# Editing a nanobody against an Ancylobacter DUF1488 protein

The target, a DUF1488 family protein from Ancylobacter: MSDHHAGRGPDDMLQRRAVRFGVRGPQDIIDCFVSWDALDQLEGGGPAVNTSDRLARFERHRPAIEAAAMAKCRVTDAQPEAILLEASDVKPGTV

The starting nanobody: QVQLVESGGGLVQAGGSLRLSCAASGYTSSIDVMGWFRQAPGKEREGVAAMAVEVPITLYADSVKGRFTISRDKGKNTVYLQMDSLKPEDTATYYCAAYYTTLGYDDDIQWGQGTQVTVSS

The site centers on a target helix carrying Ala64, Ala67, Ala68 and Ala71. With nearby Leu42, these offer a nonpolar surface to the binder's CDR2 loop, which also makes backbone hydrogen bonds to target Asp89 and Lys91. The binder's CDR3 gathers around target Arg74 and reaches Gly25 and Pro26.

Numbering runs sequentially along each chain, and every edit is to the binder. Each mutant is compared with the baseline, the best design so far. Structures and outcomes are computed rather than measured, reflecting how a structure prediction model scores each interface.

## Arginine in place of Pro56, tryptophan in place of Leu59

This mutant is far inferior by the score. In the baseline, Pro56 touches target Leu42, and Leu59 nestles among target Ala68, Ala71, Lys72 and Asp89. The model cannot place the mutant reliably. The larger side chains may crowd the site, but neither can be singled out.

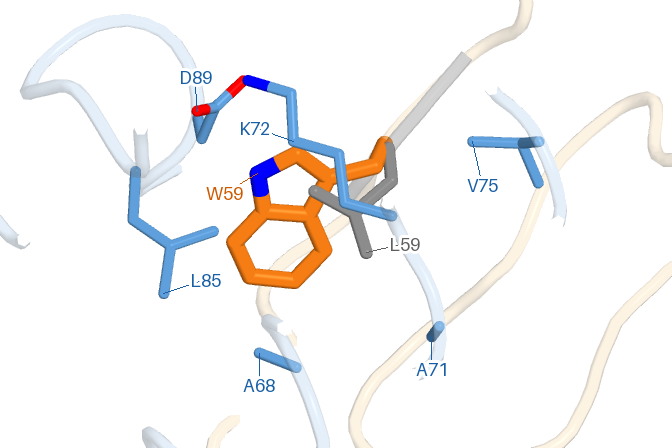
Tryptophan in place of Leu59, overlaid on the earlier pose near target Ala68, Ala71 and Lys72, with the old side chain gray, the new one orange and target residues blue. Throughout, dashed lines are the polar contacts of just the one model drawn; the text follows the consensus of the predictions, so the two can differ.

## Phenylalanine in place of Tyr99

The score is essentially unchanged, and the baseline stays. Either ring rests against target Arg74, suggesting that this CDR3 tyrosine's hydroxyl adds little.

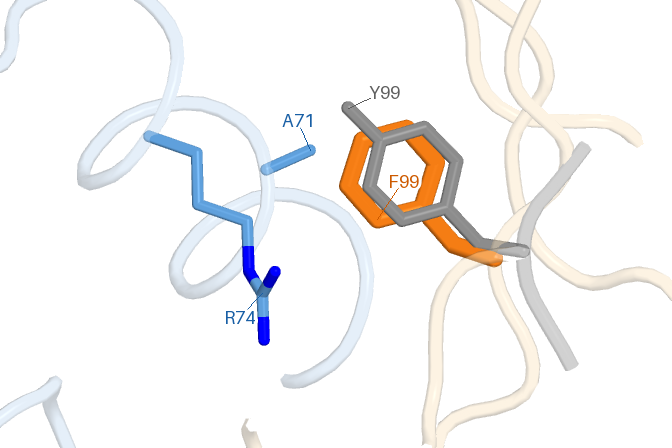
Phenylalanine in place of Tyr99, beside target Ala71 and Arg74.

## Threonine in place of Pro56, arginine in place of Gly104

By the score, this pair is far inferior. Baseline Pro56 shares a backbone hydrogen bond with target Lys91, while Gly104 grazes target Met70. No dependable pose emerges for the mutant. Proline and glycine both have unusual backbone preferences, so either edit could distort a loop.

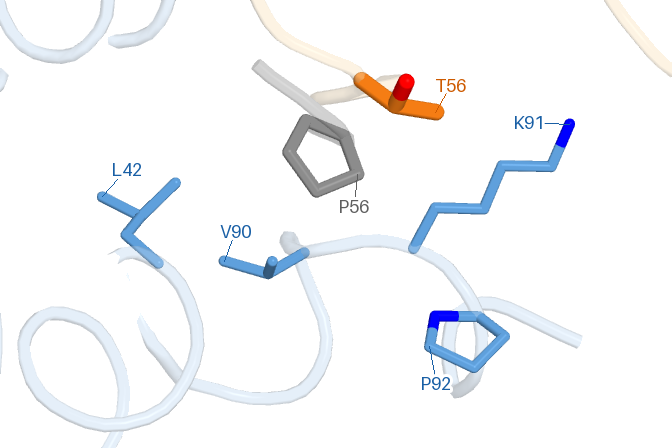
Threonine in place of Pro56, near target Leu42 and Lys91.

## Isoleucine in place of Ala52

The mutant is superior by the score and becomes the baseline. Alanine has no consistent contact, whereas isoleucine reaches from CDR2 to target Ala64, Ala67 and Ala68. Covering these small nonpolar residues plausibly outweighs the contact lost between binder Pro56 and target Leu42.

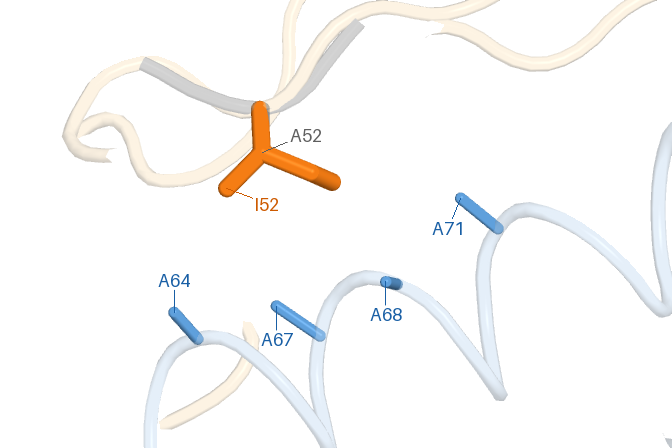
Isoleucine in place of Ala52, facing target Ala64, Ala67 and Ala68.

## Leucine in place of Tyr99

This edit is inferior by the score and is dropped. Leucine meets target Arg74 just as tyrosine does, so the contacts leave the decline unexplained. In this setting, a flat ring may suit arginine better.

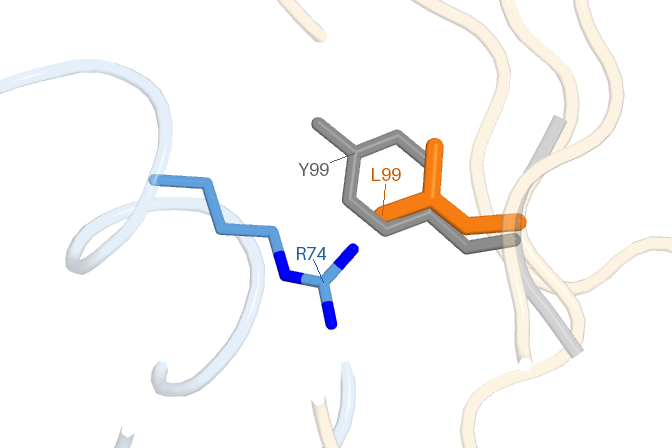
Leucine in place of Tyr99, beside target Arg74.

## Leucine in place of Asp32, asparagine in place of Leu59

The result is far inferior by the score. Asp32 in CDR1 only brushes target Ala67, while Leu59 sits against the target helix. A polar amide may suit those alanines poorly, but with paired edits and no trustworthy pose, the cause is uncertain.

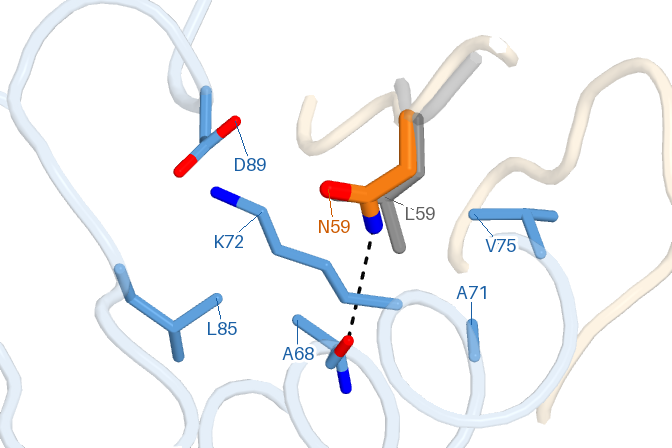
Asparagine in place of Leu59, near target Ala68, Ala71, Lys72 and Asp89.

## Glutamate in place of Pro56

Glutamate is inferior by the score. The backbone hydrogen bond to target Lys91 gives way to glancing contact with Lys91 and Pro92, and binder Thr101 leaves target Met70. Proline's ring may hold CDR2 in a useful shape.

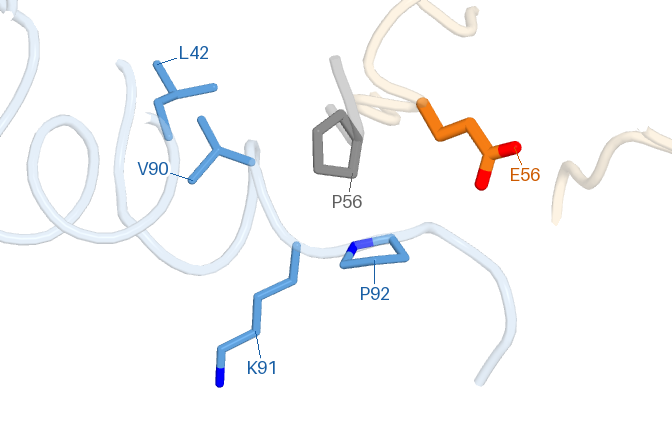
Glutamate in place of Pro56, near target Lys91 and Pro92.

## Isoleucine in place of Val55

By the score this mutant is superior, and the edit is kept. Isoleucine retains valine's contacts with target Leu42 and Ala64 and adds Ile65, so its extra carbon seems to fill nonpolar space. Binder Pro56 regains target Leu42, although binder Ile52 loses target Ala67.

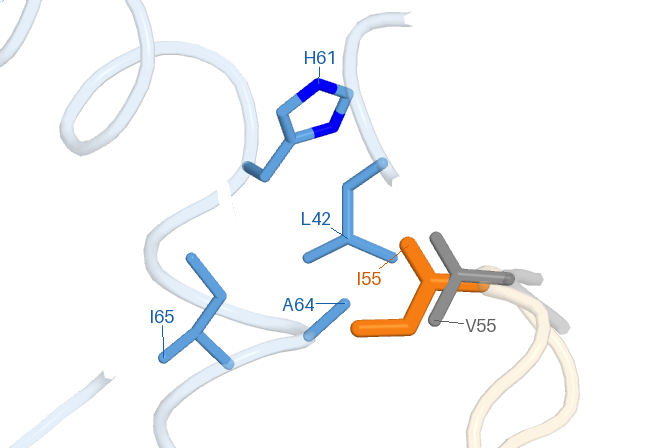
Isoleucine in place of Val55, among target Leu42, Ala64 and Ile65.

## Phenylalanine in place of Tyr105

The mutant scores about level with the baseline, so tyrosine stays. Both rings lie on target Gly25 and Pro26. Phenylalanine also reaches target Met70 and Cys73, without evident benefit.

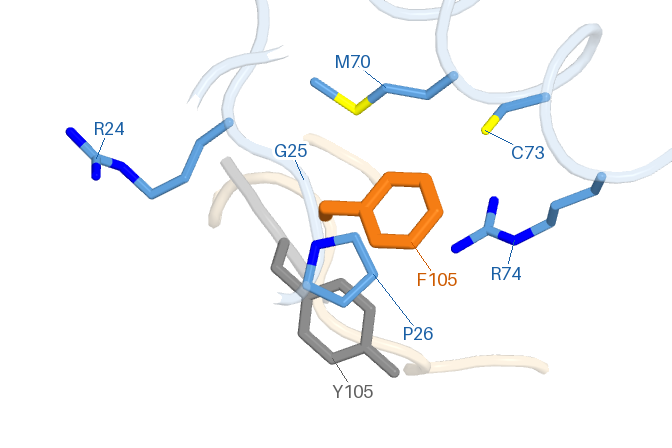
Phenylalanine in place of Tyr105, near target Gly25, Pro26, Met70 and Cys73.

## Valine in place of Ile57

The score hardly moves, and the baseline stands. Valine keeps target Asp89 but trades Leu42 and Ala68 for Val90, while binder Ile52 recovers target Ala67. These shifts may cancel out.

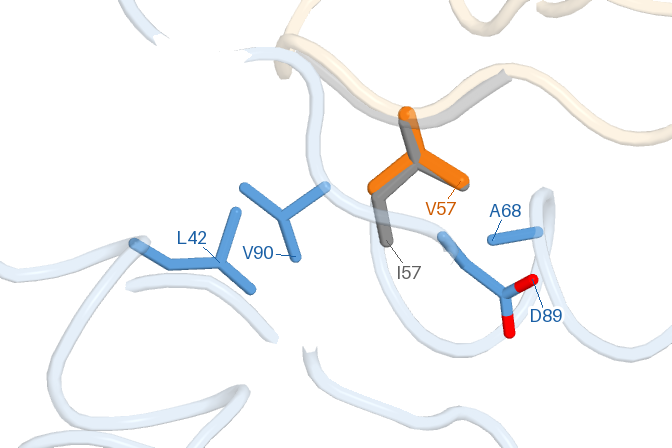
Valine in place of Ile57, near target Leu42, Ala68, Asp89 and Val90.

## Isoleucine in place of Thr28, alanine in place of Ile52

This pair is comparable by the score and is not kept. Position 28 has no lasting contact either way. Alanine gives up target Ala64 and Ala68, but binder Asp32 gains target Ala67, and the binder's own Lys74 meets target Val95. Ile52's earlier advantage may therefore depend on its surroundings.

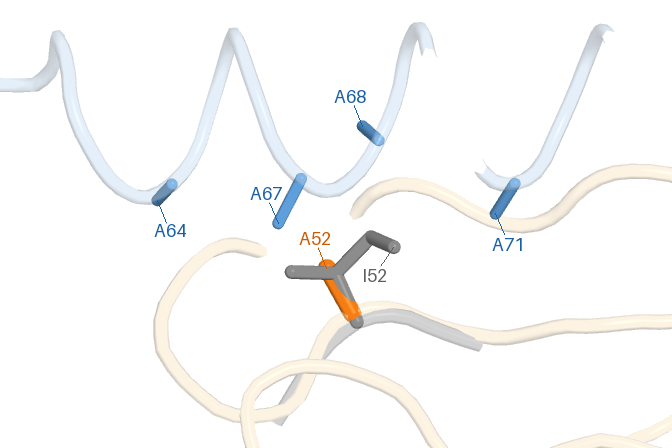
Alanine in place of Ile52, facing target Ala64, Ala67 and Ala68.

## Tryptophan in place of Ile55, serine in place of Leu59

Together these are far inferior by the score. Both original side chains lie against the target helix, and the mutant's placement is unreliable. Tryptophan could overfill the space by target Leu42, serine could leave target Ala71 uncovered, or both.

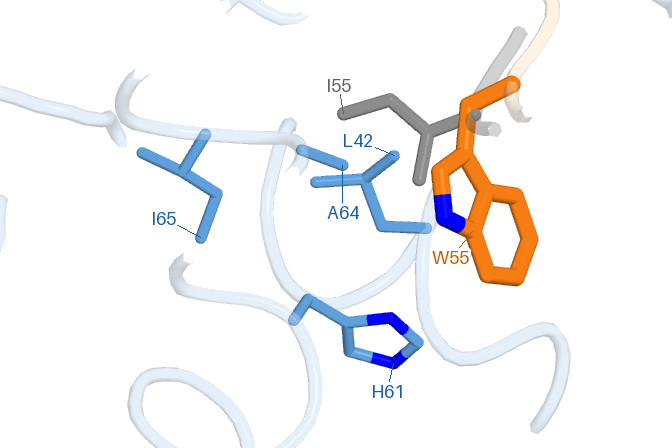
Tryptophan in place of Ile55, near target Leu42, Ala64 and Ile65.

## Isoleucine in place of Thr58, leucine in place of Ile109

The pair is superior by the score, and both edits carry forward. Ile58 keeps the backbone hydrogen bond to target Asp89 and adds packing against Lys91 and Thr94, while binder Pro56 gains target Val95. Position 109 only skims target Arg74 before and after. The contacts point toward Ile58, though neither edit is tested alone.

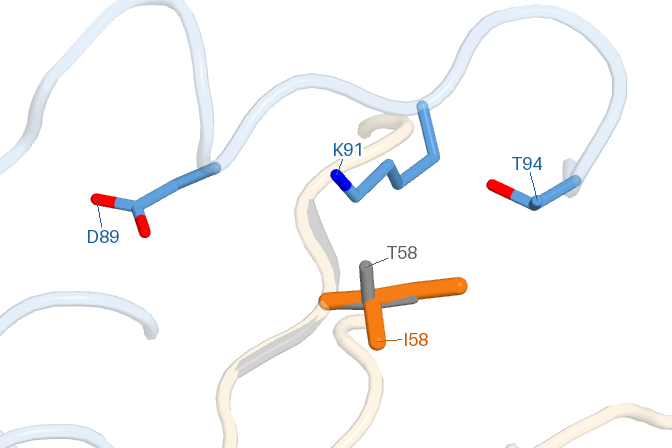
Isoleucine in place of Thr58, beside target Asp89, Lys91 and Thr94.

## Alanine in place of Val33, leucine in place of Tyr99

Superior by the score, this mutant becomes the baseline. Position 33 loses target Ala71, and position 99 exchanges packing on target Ala71 and Arg74 for faint contact with Ala67, Met70 and Ala71. Meanwhile, target Arg74 gains a hydrogen bond from binder Tyr105 and packing from binder Leu109.

The smaller side chains may let CDR3 settle differently. Since Leu99 alone is inferior on an earlier baseline, its effect appears to depend on Ala33 or the intervening edits.

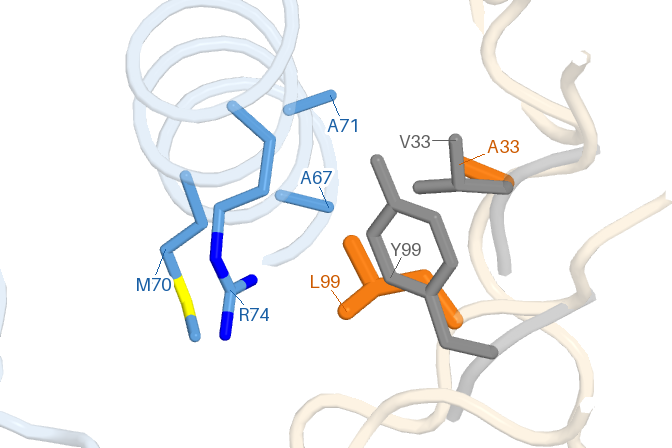
Alanine in place of Val33 and leucine in place of Tyr99, near target Ala67, Met70, Ala71 and Arg74.

## Asparagine in place of Leu109

This edit proves inferior by the score. Leucine leans on target Arg74, which asparagine scarcely reaches. That arginine also loses a hydrogen bond with binder Tyr105 and its salt bridge with binder Asp108, suggesting that leucine supports the neighboring polar contacts.

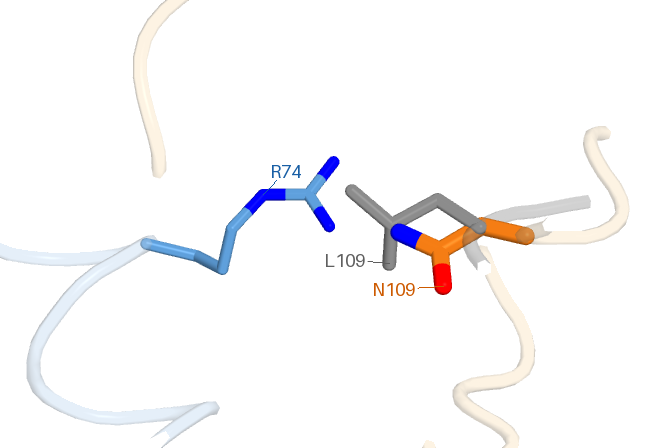
Asparagine in place of Leu109, beside target Arg74.

## Glycine in place of Pro56

Glycine is far inferior by the score. The backbone hydrogen bond to target Lys91 survives, but packing on target Leu42 and Val95 disappears. Binder Ile55 and Ile58 also lose target Ile65 and Thr94, respectively. Proline probably supplies both nonpolar surface and stiffness that positions its neighbors.

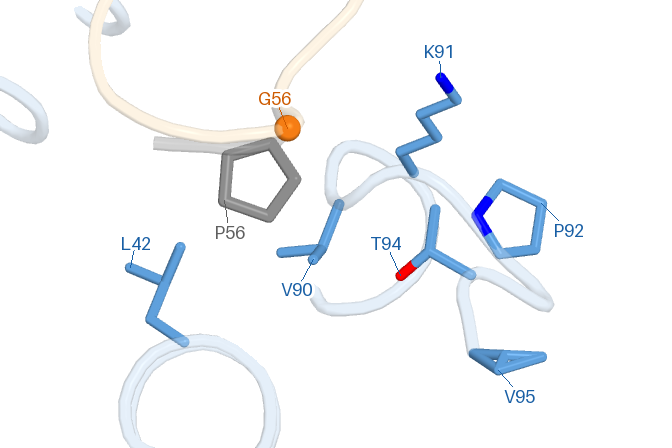
Glycine in place of Pro56, near target Leu42, Lys91 and Val95.

## Valine in place of Ile55, tryptophan in place of Asp108

The mutant comes out far inferior by the score. Valine falls short of target Ile65, and binder Pro56 loses target Leu42. Tryptophan replaces the salt bridge to target Arg74 with packing on Met70 and Arg74. Either edit could account for the drop.

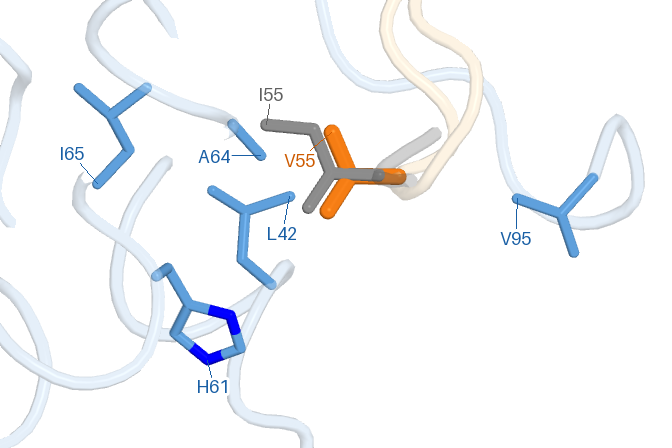
Valine in place of Ile55, near target Leu42, Ala64 and Ile65.

## The resulting design

The best design carries Ala33, Ile52, Ile55, Ile58, Leu99 and Leu109. It is far superior to the start by the score, and its interface is predicted with confidence.

Its sequence: QVQLVESGGGLVQAGGSLRLSCAASGYTSSIDAMGWFRQAPGKEREGVAAMIVEIPIILYADSVKGRFTISRDKGKNTVYLQMDSLKPEDTATYYCAALYTTLGYDDDLQWGQGTQVTVSS

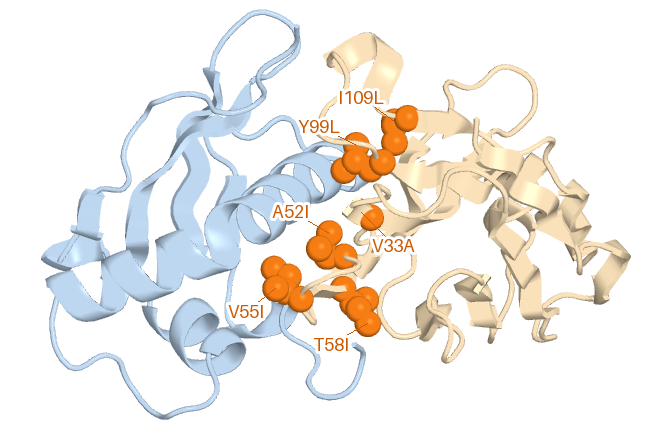
The final complex, with the target pale blue, the binder pale orange and side chains that differ from the start as orange spheres.

## What this target wants

The predictions favor medium-sized nonpolar side chains along the binder's CDR2: Ile55 against target Leu42 and Ile65, Leu59 against target Ala71 and Lys72, and Ile58 against target Lys91 and Thr94. Binder Pro56 and Ile58 also supply backbone hydrogen bonds. Isoleucine at 52 helps in at least one setting, and position 57 tolerates valine.

In CDR3, the favored arrangement surrounds target Arg74 with a hydrogen-bonding Tyr105, an acidic Asp108 and a nonpolar Leu109. Leucine at binder position 99 is favored only in the mutant that also brings Ala33.

The predictions argue against replacing binder Pro56 or putting asparagine at 109. Very bulky residues at 55 or 108, and bulky or polar ones at 59, also look unfavorable, although that evidence comes only from paired edits.